# Designing a minibinder for a DUF3168 protein

Our target is a DUF3168 domain-containing protein from Arcobacteraceae: MAIDKAKAKVKKILSLDLIDAVGIINTQGNYIYLVGTRREDTLNTKYTFAISIMGHSLVGSSESSEQLLEQALKEIYDYEVGTAKDLEVSSKLVEFEELLGYVVTLSLIETTK

We start from this binder: MSEKEKDSLEAKLILFMQQVANGKFTPKGEKWMKENVVDFSDEEIDELFDDYPEEVREAAKKLVREFREYLKRKS

Predicted complex (target, then binder):
């Protein structure tokens, strides 16, 4: 329940349609999955998600994984500014099974209760 | 190792974390894990992921540990 709420918040921050990853990512798409949680104190838990933007390598297209990454990073930045929070965002290029894309990690701290 | 090689290792391990929950790896993923990370100690994983928060580093350790167990069951 708390994980689902944190994930829903990520889905609201981003305009991308995120697919809950339940297995091997071997087709084009934008996926979300929980990496881990860490209790920050008695009231707060940090939820860390990975977002895998897996798609074409065509640079300059509006549908390229690079352009989707740039869009996602801007949306996260806008949220960080608007809420005065640091989501500890990181992004890195990844190749796997003829897909080229990016893995983004981000963290939300939410009330545990 | 170079920063580019470090980034590639980190990104692939993070990408593969969803596979742990299903107990399955593709043949290419399995080969890559065997060749690149199967023998990493927890300390080596901490050093690799030094720019990531603790819960990501713990997830990477869990992935490698569960991959080793997967290989034991397969053999």
């Amino acid at each position: 329940m708390a994980i689902d709420k944190a994930k829903a918040k990520v889905k609201k921050i981003l305009s991308l349609d995120l697919i809950d990853a339940v297995g091997i990512i071997n087709t084009q798409g934008n996926y979300i999955y929980l990496v881990g949680t860490r209790r920050e104190d008695t009231l707060n838990t940090k939820y860390t998600f990975a977002i895998s933007i897996m798609g074409h390598s065509l640079v300059g297209s509006s549908e390229s994984s690079e352009q989707l990454l740039e869009q996602a990073l801007k949306e996260i930045y806008d949220y960080e500014v608007g809420t005065a929070k640091d989501l500890e965002v990181s992004s890195k290029l990844v190749e796997f099974e003829e897909l080229l894309g990016y893995v983004v990690t981000l963290s939300l701290i939410e009330t545990t209760k | 190792m170079s920063e580019k090689e470090k980034d590639s290792l980190e990104a692939k391990l993070i990408l593969f974390m969803q596979q742990v929950a299903n107990g399955k790896f593709t043949p290419k993923g399995e080969k890559w894990m065997k060749e690149n990370v199967v023998d990493f100690s927890d300390e080596e994983i901490d050093e690799l992921f030094d720019d990531y928060p603790e819960e990501v580093r713990e997830a990477a350790k869990k992935l490698v540990r569960e991959f080793r167990e997967y290989l034991k069951r397969k053999s």

Every structure and binding outcome here is a computational prediction, and none has been measured.

## The first helix and its neighbors

In round one, we change the binder's alanine 11 to methionine, leucine 15 to isoleucine and glutamine 18 to valine. The predicted outcome for binding is a steep decline. Beforehand, Ala11 rests on target Val94, Leu15 sits among target Ile25, Met54, Phe96 and Val103, and Gln18 hydrogen-bonds to the backbone of target Gly23. The variant cannot be placed reliably, so we can only infer a cause: isoleucine and valine branch near the backbone, which may suit this helix poorly.

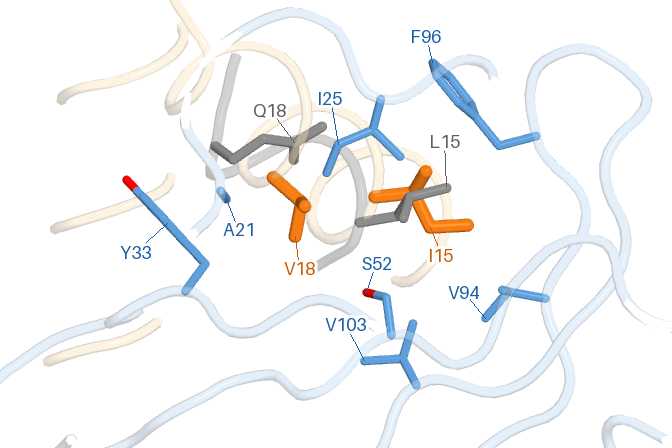
Leucine 15 to isoleucine and glutamine 18 to valine, with old side chains gray, new ones orange and target residues, including Ile25, Tyr33 and Phe96, blue. In every panel, a dashed line is a polar contact in that particular model; the text follows the consensus of the predictions, so the two can differ.

Round two takes glutamate 10 to aspartate, isoleucine 14 to serine and asparagine 22 to leucine. In terms of predicted binding, this is a long step backward from the running best, still our starting design. Glu10 originally forms a salt bridge with target Lys92, Ile14 covers target Val103 and Thr105, and Asn22 hydrogen-bonds to the backbone of target Val22. No dependable complex emerges, perhaps because serine offers little hydrophobic surface and leucine's side chain cannot hydrogen-bond.

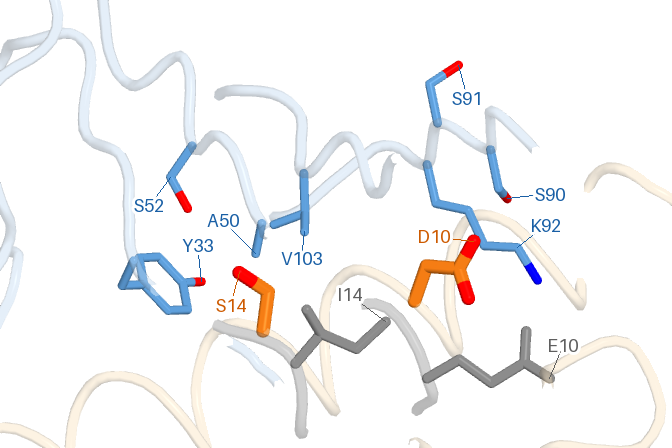
Isoleucine 14 to serine and glutamate 10 to aspartate, overlaid on the earlier pose near target Tyr33, Lys92 and Val103.

Round three tries isoleucine 14 to phenylalanine, glutamine 18 to leucine and aspartate 51 to tyrosine. This variant is expected to be a much weaker binder. It gives up the amide that bonds to target Gly23 and a loop charge that pairs with target Lys92. The ring at 14 might also crowd the target's strands, but its placement is uncertain.

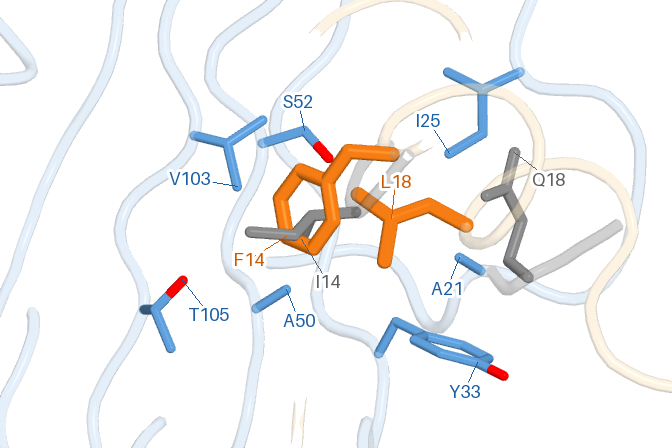
Glutamine 18 to leucine and isoleucine 14 to phenylalanine, near target Ile25, Tyr33 and Val103.

For round four, glutamine 18 to methionine with tyrosine 52 to phenylalanine, the computation gives weaker binding. Met18 reaches new target residues, including Tyr31, Ala50 and Ser52, but loses the bond to Gly23. Phe52, lacking a hydroxyl, loses the hydrogen bond to target Ser90, and the backbone bond between binder Ile14 and target Tyr33 goes too. The extra packing apparently fails to repay those losses.

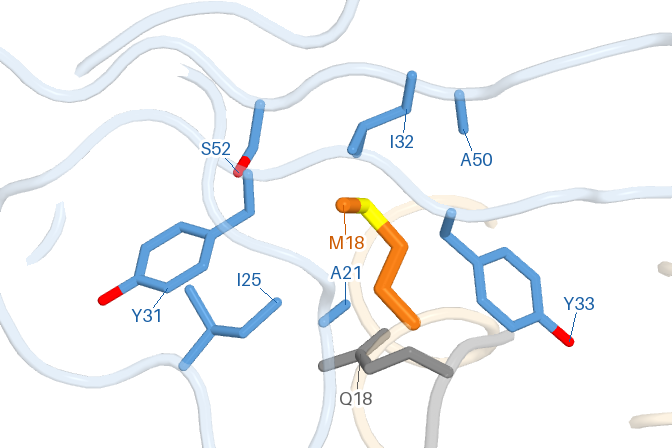
Glutamine 18 to methionine, among target Tyr31, Tyr33, Ala50 and Ser52.

## Around target Phe96

Round five changes the binder's alanine 21 to lysine and lysine 28 to valine. The predicted outcome is an improvement, and this becomes the running best. On the second helix, Lys28 lay against target Glu97, while Val28 touches both Glu97 and Phe96. Position 21, previously without a lasting contact, now just grazes target Ala21. Nonpolar packing against the ring is a plausible explanation, though neither substitution is tested alone.

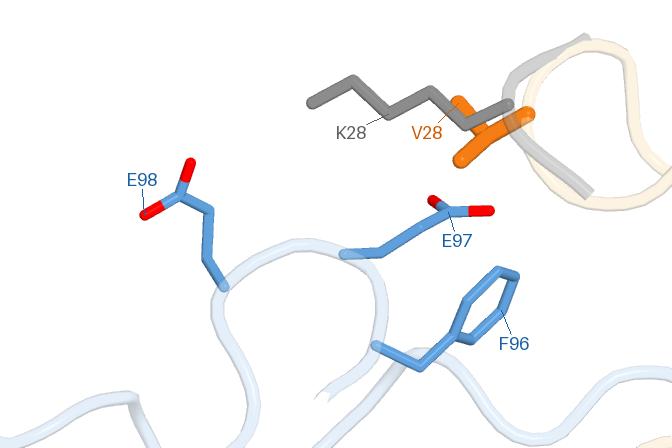
Lysine 28 to valine, beside target Phe96 and Glu97.

Round six brings leucine 15 to phenylalanine, glutamine 18 to methionine and valine 56 to isoleucine. In modelled binding, it improves on the running best, so we keep all three. Phe15 retains target Phe96 and trades leucine's other contacts for Ser52. Met18 adds target Tyr31, Ala50, Ile51 and Ser52. On the fourth helix, Ile56 settles against target Val35, Thr48 and Thr105, where valine only brushed the first two. Larger hydrophobic side chains seem to fill this interface better. Notice that Met18 has now appeared in both a loss and a gain, so its company matters.

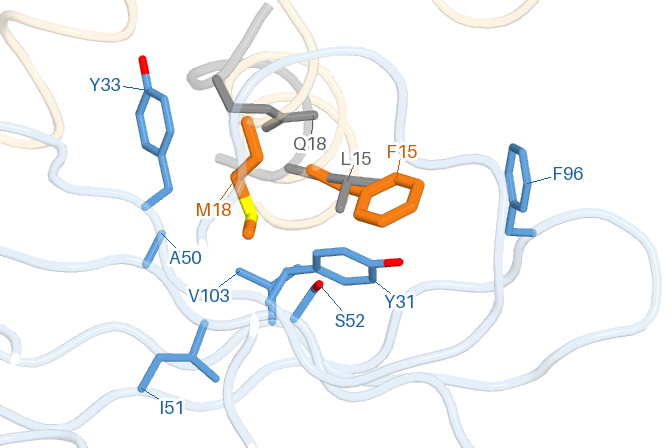
Glutamine 18 to methionine and leucine 15 to phenylalanine, with target Tyr33, Ser52 and Phe96.

Round seven takes glutamate 5 to lysine, valine 28 to alanine and glycine 29 to valine. This variant is predicted to be a stronger binder, and we carry it forward. Ala28 keeps target Phe96 and regains Glu97, a contact lost in round six. Val29 reaches Phe96 where glycine made no regular contact, while position 5 stays off the interface. The gain may come from enclosing that ring more fully.

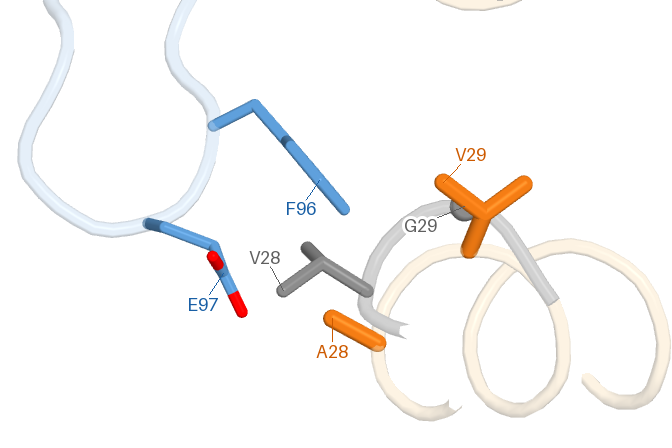
Valine 28 to alanine and glycine 29 to valine, beside target Phe96 and Glu97.

## Across the target's strands

For round eight, valine 29 to tyrosine, tyrosine 52 to asparagine and alanine 59 to leucine, computed binding is far weaker. In the running best, Val29 meets target Phe96, Tyr52 bonds to target Ser90 while lying against Lys92 and Thr105, and Ala59 skims target Val35. The new arrangement is unresolved. Asparagine may be too short to replace tyrosine, and the other two may be too bulky.

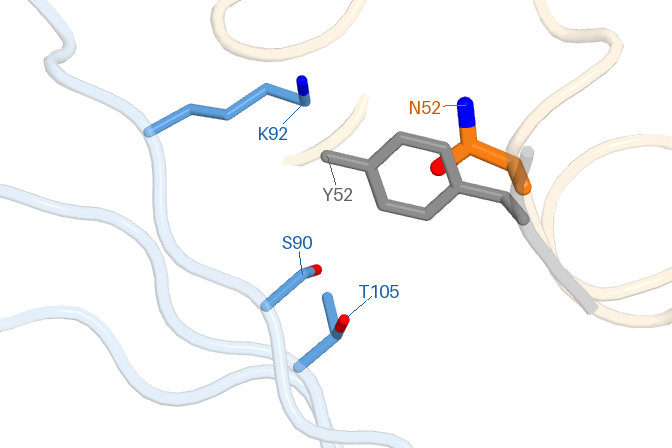
Tyrosine 52 to asparagine, near target Ser90, Lys92 and Thr105.

In round nine, we change methionine 17 to phenylalanine, alanine 28 to aspartate and isoleucine 56 to phenylalanine. The predicted result is a sharp decline. Binder Met17 and Ile56 both lean on target Val35, where rigid rings may not fit, and aspartate would bring a negative charge beside target Glu97. Without a trustworthy structure, both ideas remain conjecture.

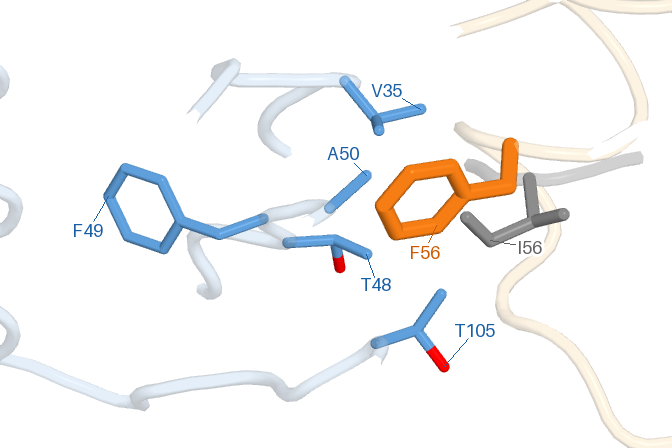
Isoleucine 56 to phenylalanine, overlaid on the earlier pose near target Val35, Thr48 and Thr105.

Round ten tries isoleucine 14 to methionine, phenylalanine 16 to tryptophan and glutamate 55 to tyrosine. For expected binding, this is a large step backward. Ile14 had covered target Val103 and Thr105, Phe16 touched target Phe96, and Glu55 paired with target Arg38 while hydrogen-bonding to Thr48. The variant finds no convincing position, and losing that salt bridge is one possible reason.

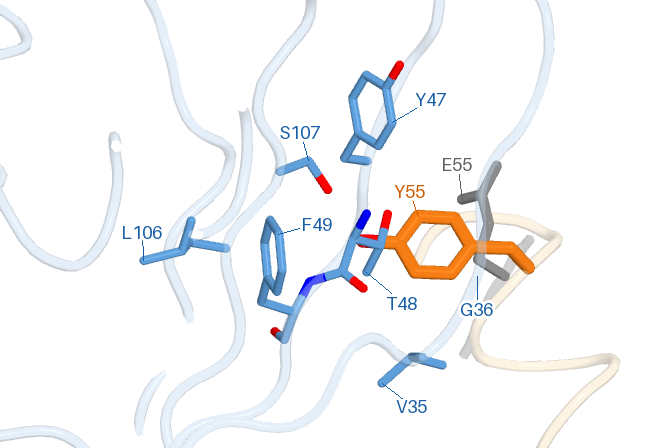
Glutamate 55 to tyrosine, overlaid on the earlier pose near target Gly36 and Thr48.

## Between target Ile25 and Phe96

Round eleven takes phenylalanine 15 to lysine and methionine 18 to leucine. The variant is modelled as a far weaker binder. By now Phe15 nestles among target Ile25, Met54, Val94, Phe96, Leu99 and Val103, where burying a charge would probably be costly. Leucine may also lack methionine's reach toward target Tyr31 and Ile51, although the new contacts cannot be established.

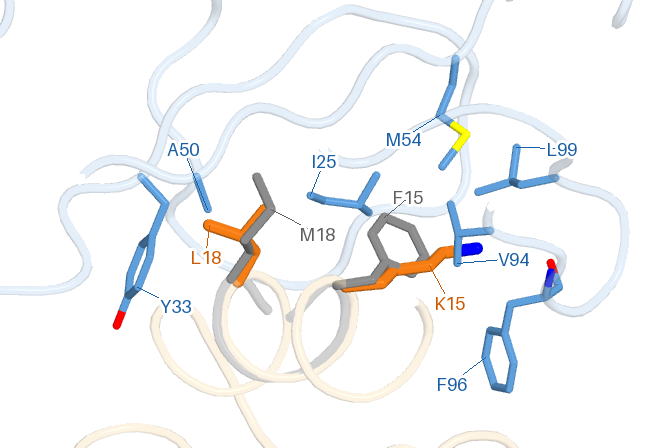
Methionine 18 to leucine and phenylalanine 15 to lysine, overlaid on the earlier pose near target Ile25, Tyr33 and Phe96.

For round twelve, serine 8 to aspartate, phenylalanine 16 to alanine and threonine 26 to proline, the computation gives tighter binding. All three join the running best. Position 8 has no persistent contact either way, Ala16 gives up target Phe96, and Pro26 rests on target Ile24 as threonine did. Elsewhere, binder Met17 gains target Tyr33 while binder Lys12 loosens its hold. These contacts don't explain the gain, though proline might stiffen its loop.

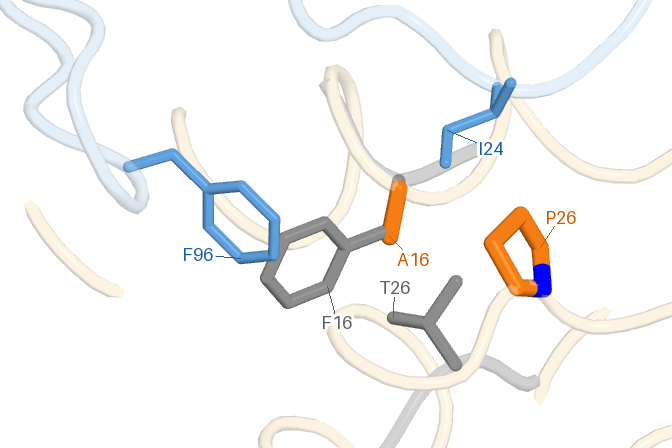
Threonine 26 to proline and phenylalanine 16 to alanine, with target Ile24 and Phe96.

Round thirteen changes glutamine 19 to tyrosine and alanine 28 to asparagine. The predicted outcome is a large decline. Tyr19 still touches target Ile25, but loses glutamine's hydrogen bond to that backbone and its contact with Ile24. Asn28 keeps alanine's neighbors. Binder Phe15 also slips off target Ile25 and Val103, and binder Tyr52 loses its bond to target Ser90, suggesting a disturbance that spreads across the interface.

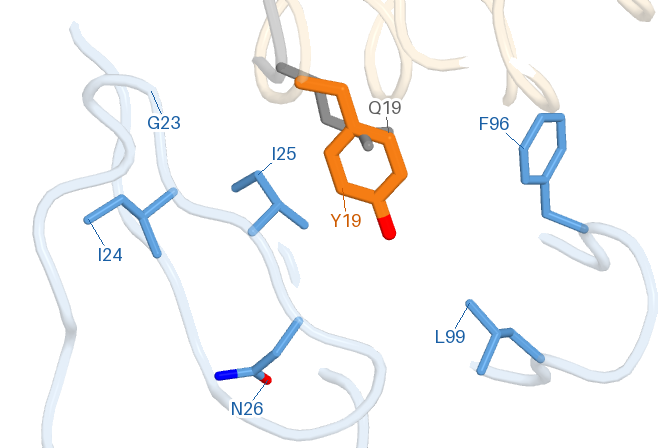
Glutamine 19 to tyrosine, beside target Ile24 and Ile25.

Round fourteen brings phenylalanine 15 to glutamate, alanine 28 to lysine and tyrosine 52 to phenylalanine. In predicted binding, it falls far behind the running best. We get no reliable complex, but the chemistry is familiar: a charge replaces the ring facing target Ile25, Met54 and Val103, and the hydroxyl that bonds to target Ser90 disappears. A long lysine also returns near target Phe96.

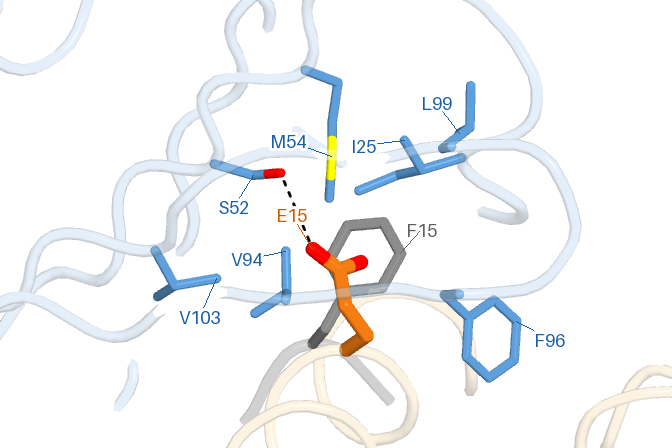
Phenylalanine 15 to glutamate, among target Ile25, Met54, Phe96 and Val103.

Round fifteen tries lysine 12 to tyrosine, phenylalanine 15 to tyrosine and glutamine 19 to valine. This variant is expected to bind much more weakly. Lys12 only skirts target Val94 through Phe96, so the other substitutions are likelier causes. Tyr15 would push a hydroxyl into the hydrophobic patch, and Val19 cannot replace glutamine's bond to target Ile25. How the variant sits remains unclear.

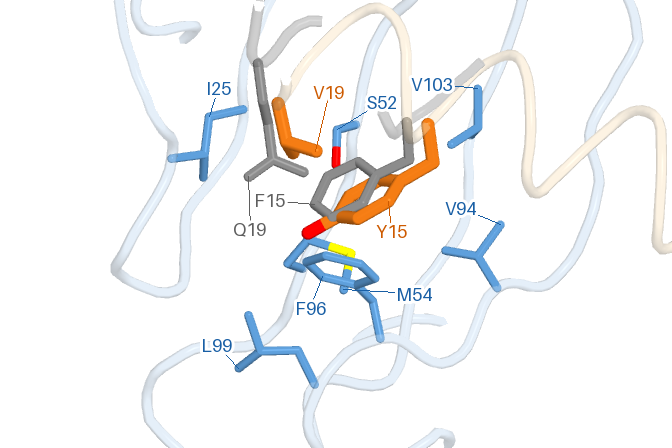
Phenylalanine 15 to tyrosine and glutamine 19 to valine, near target Ile25, Met54 and Phe96.

## The fourth helix

For round sixteen, glutamate 54 to tyrosine, glutamate 55 to tryptophan and isoleucine 56 to tyrosine, computed binding is far weaker. Both glutamates had formed salt bridges with target Arg38, Glu55 also paired with target Lys46, and Ile56 fitted against target Val35, Thr48 and Thr105. The model cannot settle on a placement. Three adjacent aromatics remove those charges and probably overfill the space.

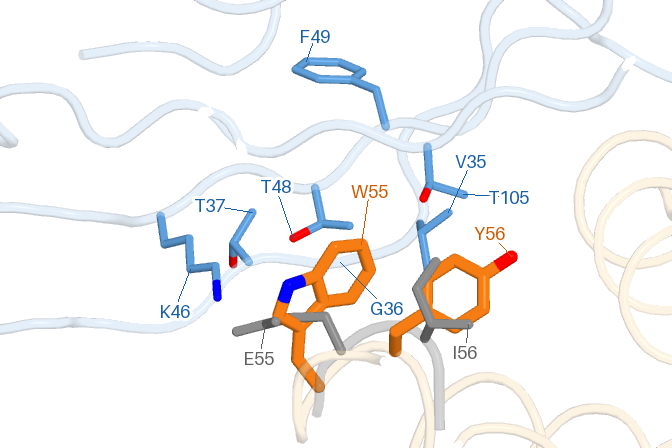
Glutamate 55 to tryptophan and isoleucine 56 to tyrosine, overlaid on the earlier pose near target Val35, Lys46 and Thr48.

## The whole interface

Our overall best comes from round twelve, builds on rounds five, six and seven, and is predicted to bind far better than the start: MSEKKKDDLEAKLIFAMMQVKNGKFPPAVEKWMKENVVDFSDEEIDELFDDYPEEIREAAKKLVREFREYLKRKS

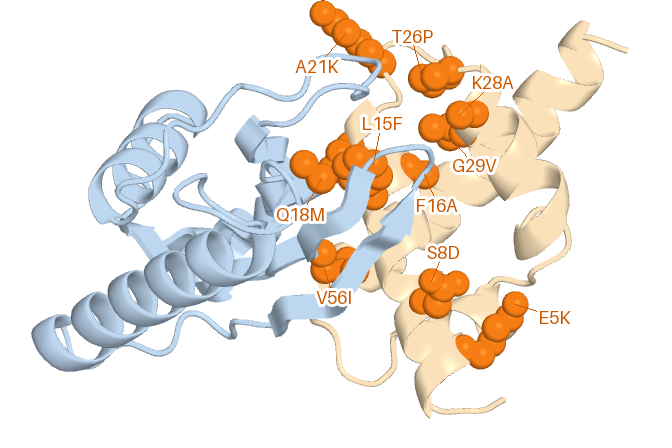
The final complex, with the target pale blue, the binder pale orange and side chains that differ from the start as orange spheres.

So what does this target want? Substitutions always came in groups, so each preference is an inference. The predictions favor a hydrophobic center on the binder's first helix: Ile14 against target Val103, Phe15 among target Ile25, Met54 and Phe96, and a flexible Met18 reaching target Tyr31 and Tyr33. They favor compact, nonpolar Ala28 and Val29 around target Phe96, and Ile56 against target Val35.

Around that center, they favor keeping the polar partners: Gln19 for the backbone of target Ile25, Tyr52 for target Ser90, acidic residues at 7 and 10 for target Lys92, and glutamates at 54 and 55 for the target's Arg38 and Lys46 patch. They argue against charge or a hydroxyl at binder position 15, valine or leucine at 18, replacing Ile14, and aromatic bulk at 55 and 56.